The target was a glutaredoxin domain-containing protein from Steinernema, possibly a single domain of it, and the binder was a 116-residue nanobody. All structures and binding outcomes here were predicted by computation, not measured.

Target sequence: MENRAKNFVEESIHGSKVCVFSKSYDPNCQQTRAALNSFRLGPDVLSWIEIENRGDCEEIQEYLKQLTGEQRLPRVFVNGAFAGGAETMLRAKEDGTLERNLEEIGAIDHFTTWS

Starting nanobody: QVQLQESGGGLVQPGGSLRLSCAASGDVSSIISIGWYRQSPGKQRELVATILSDGRTKHVYSVKGRFTISRENAKNAWYLQMNSLKPEDTGVYYCHALLPLFEASWGQGTQVTVSS

The predicted pose of the binder on its target:
Amino acid sequence: MENRAKNFVEESIHGSKVCVFSKSYDPNCQQTRAALNSFRLGPDVLSWIEIENRGDCEEIQEYLKQLTGEQRLPRVFVNGAFAGGAETMLRAKEDGTLERNLEEIGAIDHFTTWS
Amino acid sequence: QVQLQESGGGLVQPGGSLRLSCAASGDVSSIISIGWYRQSPGKQRELVATILSDGRTKHVYSVKGRFTISRENAKNAWYLQMNSLKPEDTGVYYCHALLPLFEASWGQGTQVTVSS
């Protein structure tokens, strides 16, 4: 495994409150993006990484498999910890735990005006 | 698999102080964050303060400057220091641990009553 892919993944998952590895054409990745979009997370909070056109795409997926047990995308990390894939994210959105989690880690900030 | 136990609640006069404790057992190293929540009579449970595994904290506006969340690593314990208490702070206070895979653990709650 190349150190470059490992370093990139580690820097990414620890560099934002929420970090997602994705392939833009994958329906599960698209559904996960839709679930997160409703919270309007800014770029300082959400790192959304499309990997399909990267030269190290396979190395990134292999390292994600080592971290999470699966190569399947998306892989979602919250405050540096693996939070799940698409099924977990959609369930957490539906039952309100996603919002509670985002609020508790400070990813959702109530400084914005909303109706 | 984390178990939480709150303590330190009670009856106190307005302007008084209380310190709540949350003791954790089980897989404590898996905790992503600890949050204190409160449930006032007739209302839903709401976040009061949170502390992340790296030590950063955040408090809701209504308690900022009066409440302080903190951690004592040696005892696997978290605290909510509540100063300048007001009657509107009355409620049941719960400790909440955020765990991987969107799992969580709640304590049983401890009653805080601020009344003259």

Numbering runs sequentially along each chain, without an antibody scheme. In the starting model, the nanobody lay across a target helix and a neighboring strand. On the helix, target Glu104 formed hydrogen bonds with binder Ser33, Gly35, Tyr37, Thr50 and His96. Binder Tyr37 and Trp106 rested against target Arg100, while binder Leu47, Leu52 and Leu98 met target Glu103, Ile105 and Asn101, respectively. Along the strand, binder Ile32 and Leu101 covered target Ala81 and Phe82, and binder Phe102 reached between strand and helices.

Every swap was made in the binder, and each mutant was compared with its parent, the best design up to that point.

## Mutant 1: p.Ser33Ala

The CDR1 swap p.Ser33Ala was computed to be unfavorable. Ser33 had sat against target Glu104 and hydrogen-bonded to it, whereas the mutant could not be placed reliably. Alanine lacks only the hydroxyl, so losing that bond was the likely cause.

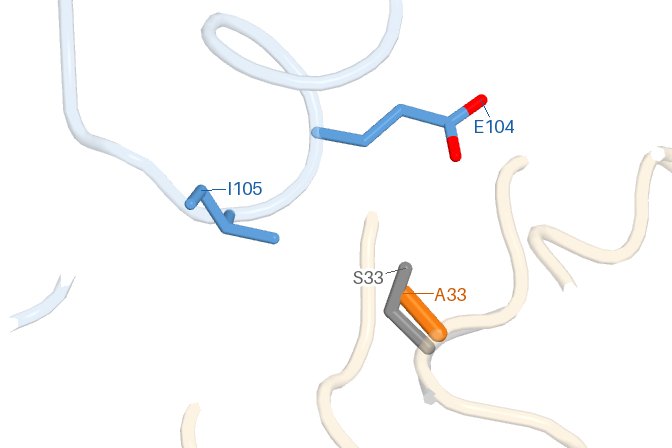
The p.Ser33Ala site with target Glu104 and Ile105, showing the old side chain in gray, the new in orange and target residues in blue. These views use one predicted model apiece and draw its polar contacts as dashes; some don't hold up in repeat predictions, and the text doesn't count them.

## Mutant 2: p.Ser53Arg and p.Pro100Trp

Together, p.Ser53Arg in CDR2 and p.Pro100Trp in CDR3 were computed to be unfavorable. The original residues had only grazed target Asn79 and Phe82, respectively. No dependable pose emerged, perhaps because of added bulk or the loss of proline's stiffness, but the two effects could not be separated.

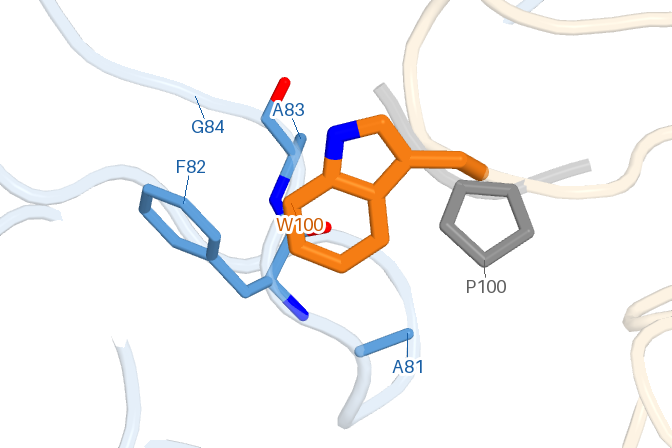
The p.Pro100Trp swap, overlaid on the parent's pose, with target Ala81, Phe82, Ala83 and Gly84.

## Mutant 3: p.Arg56Leu

In CDR2, p.Arg56Leu was computed to be neutral and was not kept. Arg56 had held a positive charge near target Lys17. Leucine removed it but made no lasting contact, suggesting that the repulsion had cost little.

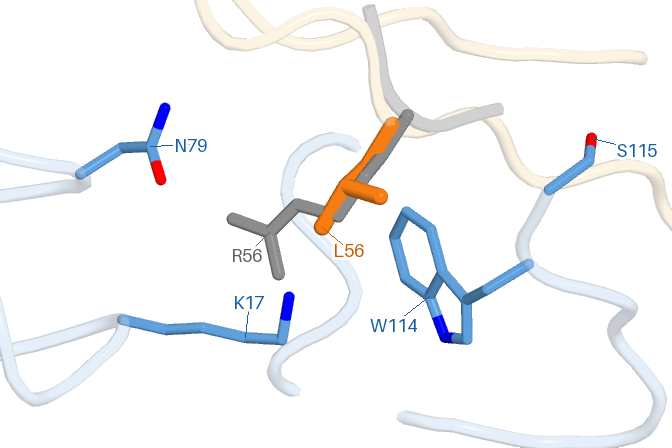
The p.Arg56Leu site with target Lys17, Asn79, Trp114 and Ser115.

## Mutant 4: p.Gly35Leu and p.Leu101Met

Pairing p.Gly35Leu in CDR1 with p.Leu101Met in CDR3 was computed to be unfavorable. Gly35 had made a backbone hydrogen bond to target Glu104, and Leu101 had leaned on target Phe82. The mutant's placement was uncertain. A side chain at position 35 may have crowded the glutamate, though the methionine could also have contributed.

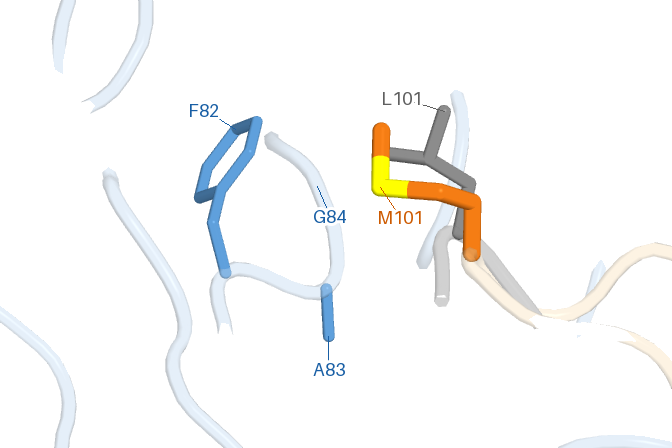
The p.Leu101Met site with target Phe82, Ala83 and Gly84.

## Mutant 5: p.Ile34Met

The computed effect of p.Ile34Met in CDR1 was unfavorable. Ile34 had scarcely touched target Glu104, so direct contacts did not explain why the pose became unreliable. Its branched side chain may have supported the loop from within.

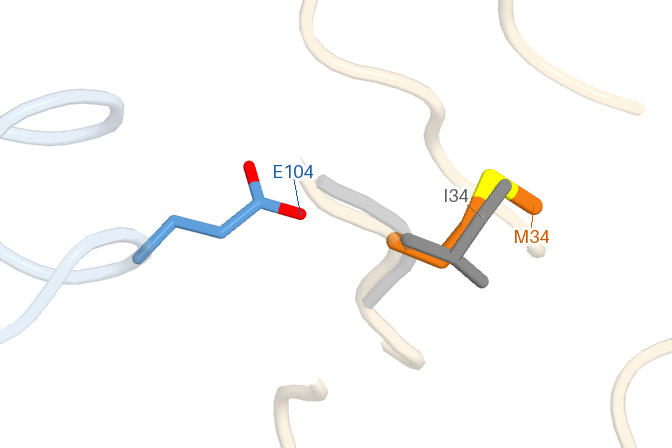
The p.Ile34Met site with target Glu104.

## Mutant 6: p.Thr50Glu

The CDR2 swap p.Thr50Glu was computed to be unfavorable. Thr50 had pressed against target Glu104 and hydrogen-bonded to its backbone. A longer, negative side chain probably suited the acidic target pair Glu103 and Glu104 poorly, and no clear binding mode was found.

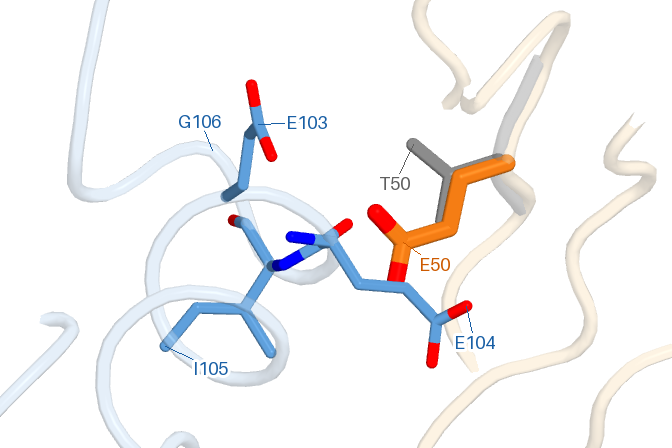
The p.Thr50Glu swap, overlaid on the parent's pose, with target Glu103, Glu104, Ile105 and Gly106.

## Mutant 7: p.Ala104Thr

In CDR3, p.Ala104Thr was computed to be favorable, and this mutant became the parent. Binder Ala104 had made no stable contact, and threonine only brushed target Asn101. Elsewhere, binder Thr50, Leu52 and Arg56 gained packing against target Trp114. The benefit may therefore have been indirect, through a small adjustment in how the partners sat together.

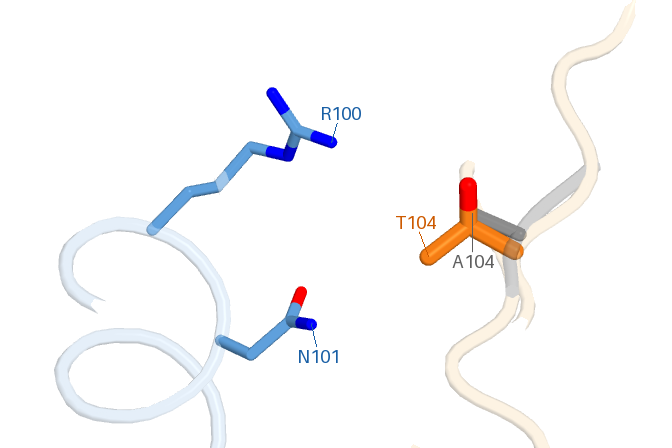
The p.Ala104Thr site with target Arg100 and Asn101.

## Mutant 8: p.Lys58Ile

Against the new parent, p.Lys58Ile in CDR2 was computed to be strongly unfavorable. Lys58 had donated a hydrogen bond to the backbone of target Glu103 and lain against target Trp114. Isoleucine has neither the reach nor the amino group, which could explain the lack of a convincing pose.

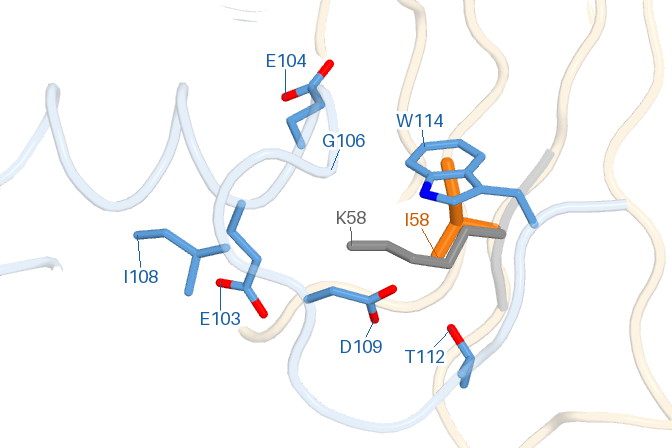
The p.Lys58Ile swap, overlaid on the parent's pose, with target Glu103, Glu104, Gly106, Ile108, Asp109, Thr112 and Trp114.

## Mutant 9: p.Ser33Ile

The CDR1 swap p.Ser33Ile was computed to be highly unfavorable. It replaced the hydroxyl bonded to target Glu104 with a branched hydrocarbon, leaving the pose in doubt. Taken with the alanine result, this suggested that the position needed its hydrogen bond as well as a close fit.

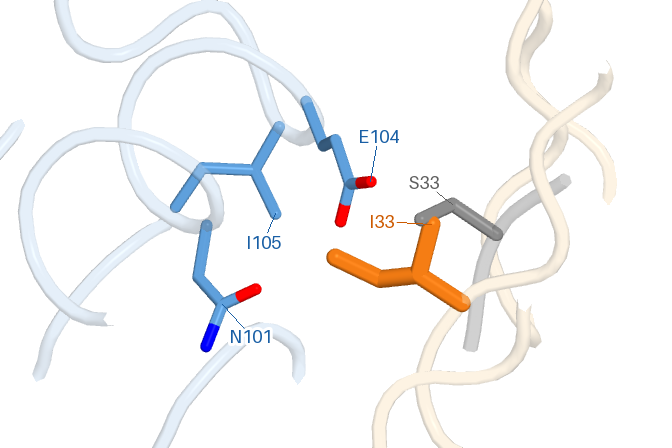
The p.Ser33Ile site with target Asn101, Glu104 and Ile105.

## Mutant 10: p.His96Tyr

At the base of CDR3, p.His96Tyr was computed to be strongly unfavorable. His96 had hydrogen-bonded to target Glu104, and the mutant had no trustworthy placement. Tyrosine can also donate a hydrogen bond, but its hydroxyl lies farther out and probably overshot the glutamate.

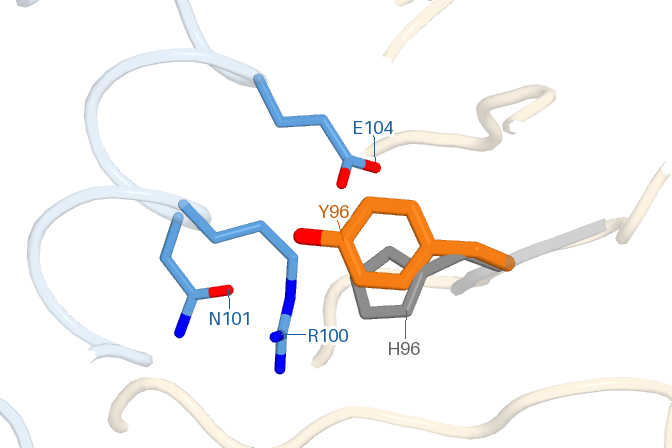
The p.His96Tyr swap, overlaid on the parent's pose, with target Arg100, Asn101 and Glu104.

## Mutant 11: p.Lys58Gln and p.His96Trp

Combining p.Lys58Gln with p.His96Trp was computed to be very unfavorable. The swaps replaced hydrogen-bond partners of the target's Glu103 backbone and Glu104, respectively, and the complex became uncertain. Tryptophan, like tyrosine, may have been too large, but whether glutamine could stand in for lysine remained open.

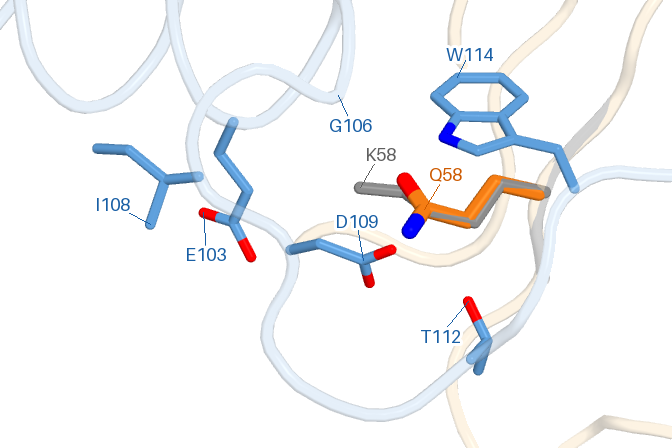
The p.Lys58Gln swap, overlaid on the parent's pose, with target Glu103, Gly106, Ile108, Asp109, Thr112 and Trp114.

## Mutant 12: p.Leu98Asn

For p.Leu98Asn in CDR3, the computed outcome was strongly unfavorable. Binder Leu98 had rested against target Asn101, and the mutant found no settled pose. Although that neighbor is polar, the site appeared to prefer leucine's nonpolar surface to an amide that needs hydrogen-bond partners when buried.

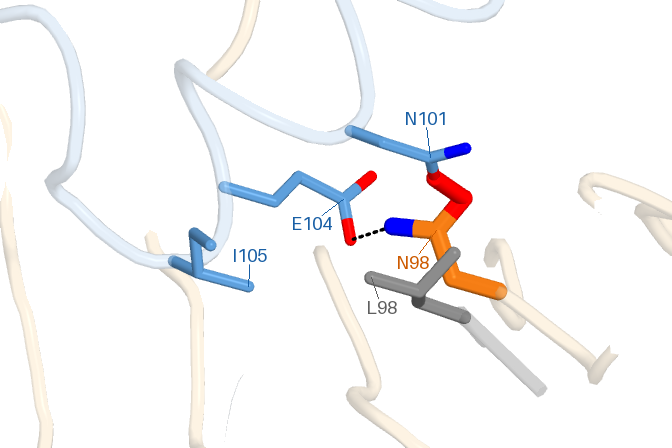
The p.Leu98Asn site with target Asn101, Glu104 and Ile105.

## Mutant 13: p.Lys58Ile and p.Leu98Lys

The pair p.Lys58Ile and p.Leu98Lys was computed to be highly unfavorable. Lys58 had contacted target Glu103 and Trp114, and binder Leu98 had met target Asn101, but the mutant could not be positioned with confidence. Since p.Lys58Ile alone carried a large penalty, this said little about lysine at position 98.

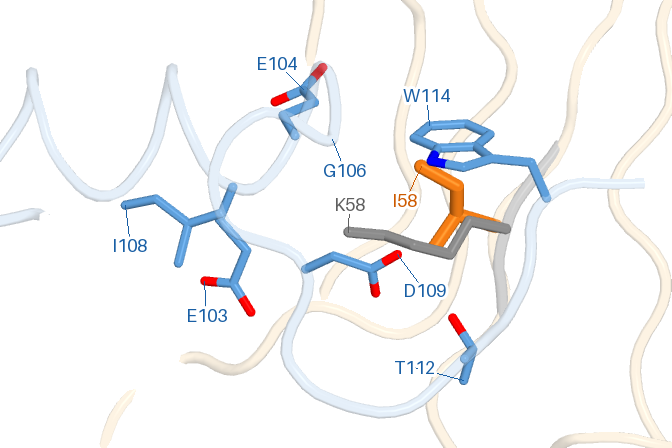
The p.Lys58Ile swap in this mutant, overlaid on the parent's pose, with target Glu103, Glu104, Gly106, Ile108, Asp109, Thr112 and Trp114.

## Mutant 14: p.Arg56Met and p.Leu101Trp

Together, p.Arg56Met in CDR2 and p.Leu101Trp in CDR3 were computed to be strongly favorable, and both passed into the new parent. Met56 made no persistent contact, shedding arginine's repulsion with target Lys17 along with its packing against target Trp114. Leu101 had touched target Phe82 and shared a backbone hydrogen bond with it. Trp101 covered both Phe82 and Gly84 of the target, and its backbone paired with target Ala83 instead. Glycine leaves a strand's surface open, which plausibly suited a broad, flat ring.

Binder Ile32 also gained contact with target Val78, and binder Phe102 gained target Thr88 while losing Ala92. Binder Leu52 lost target Trp114, and binder Thr57 lost a backbone hydrogen bond with target Ser115. The earlier neutral removal of Arg56 hinted that tryptophan mattered more, but neither swap was tested alone.

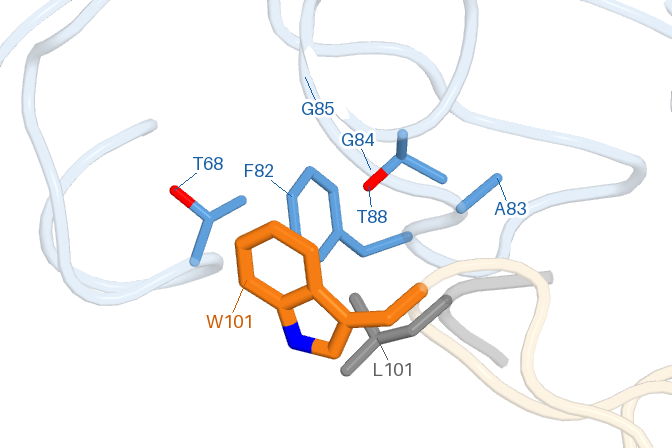
The p.Leu101Trp site with target Thr68, Phe82, Ala83, Gly84, Gly85 and Thr88.

## Mutant 15: p.Ile34Asn and p.Asp54Leu

Making p.Ile34Asn in CDR1 alongside p.Asp54Leu in CDR2 was computed to be very unfavorable. The old residues had only skimmed target Glu104 and Asn79, respectively, so contacts did not account for the doubtful pose. Weakened support beneath CDR1 would fit both swaps tried at position 34, although p.Asp54Leu may have shared responsibility.

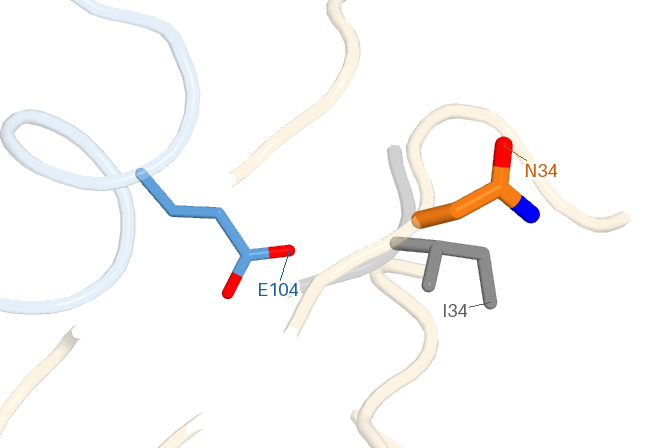
The p.Ile34Asn swap, overlaid on the parent's pose, with target Glu104.

## Mutant 16: p.Phe102His

The CDR3 swap p.Phe102His was computed to be strongly unfavorable. Phe102 had filled a largely nonpolar pocket formed by target Val78, Ala83, Thr88, Met89, Leu98 and Asn101, while pairing its backbone with that alanine. The smaller, more polar histidine probably filled this space poorly, and no reliable complex was predicted.

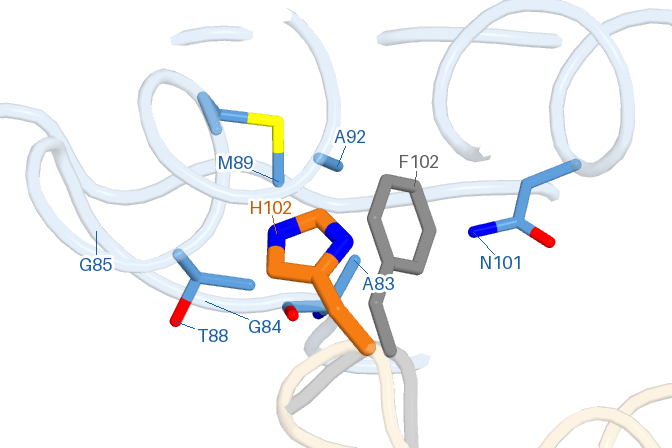
The p.Phe102His swap, overlaid on the parent's pose, with target Ala83, Gly84, Gly85, Thr88, Met89, Ala92 and Asn101.

## Mutant 17: p.Ile32Leu and p.Ser33Tyr

In CDR1, p.Ile32Leu with p.Ser33Tyr was computed to be highly unfavorable. Ile32 had covered target Val78 and Ala81, and Ser33 had bonded to target Glu104. The mutant's pose was unresolved. Tyrosine probably could not put its hydroxyl where serine's had been, though the leucine's effect was not isolated.

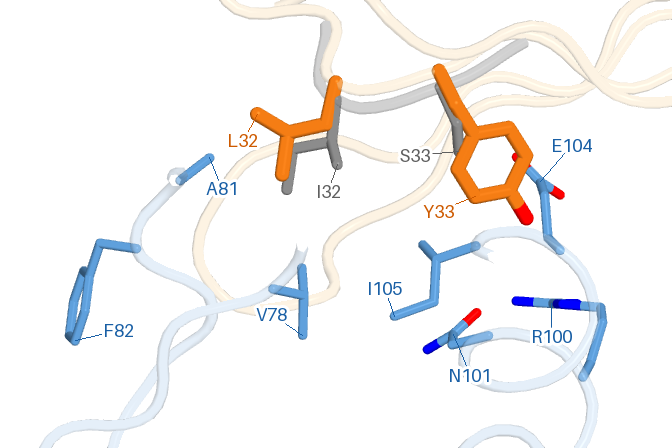
The p.Ser33Tyr and p.Ile32Leu swaps, overlaid on the parent's pose, with target Val78, Ala81, Phe82, Arg100, Asn101, Glu104 and Ile105.

## The final design

Mutant 14 was the best overall, carrying p.Arg56Met, p.Leu101Trp and p.Ala104Thr. It was computed to be far more favorable than the start, with a confidently modelled interface.

Final sequence: QVQLQESGGGLVQPGGSLRLSCAASGDVSSIISIGWYRQSPGKQRELVATILSDGMTKHVYSVKGRFTISRENAKNAWYLQMNSLKPEDTGVYYCHALLPWFETSWGQGTQVTVSS

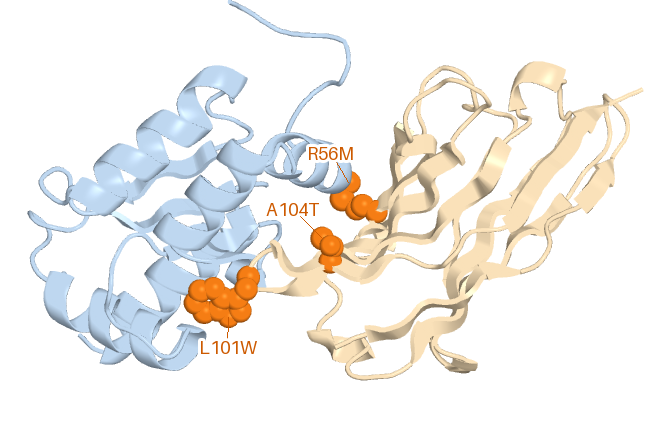
The final complex, with the target in pale blue, the binder in pale orange and side chains changed from the start as orange spheres.

## What the target wanted from a binder

The predictions favored a closely fitted set of hydrogen-bond partners around target Glu104: small hydroxyl side chains at binder positions 33 and 50, histidine at 96, and Tyr37, which was never varied. Nonpolar replacements, extra bulk and negative charge are best avoided in this group.

Beside it, they favored hydrophobic packing, with binder Leu98 against target Asn101 and Phe102 in the pocket; polar replacements at either position fared badly. The best model also covered the target strand with binder Ile32 and a broad aromatic ring at 101, which arrived together with an uncharged residue at 56.

At the margins, the predictions favored threonine over alanine at binder position 104, and keeping Ile34 and Lys58. Neither of those last two was among the final design's main contacts, so a residue with few contacts should not be assumed free to change.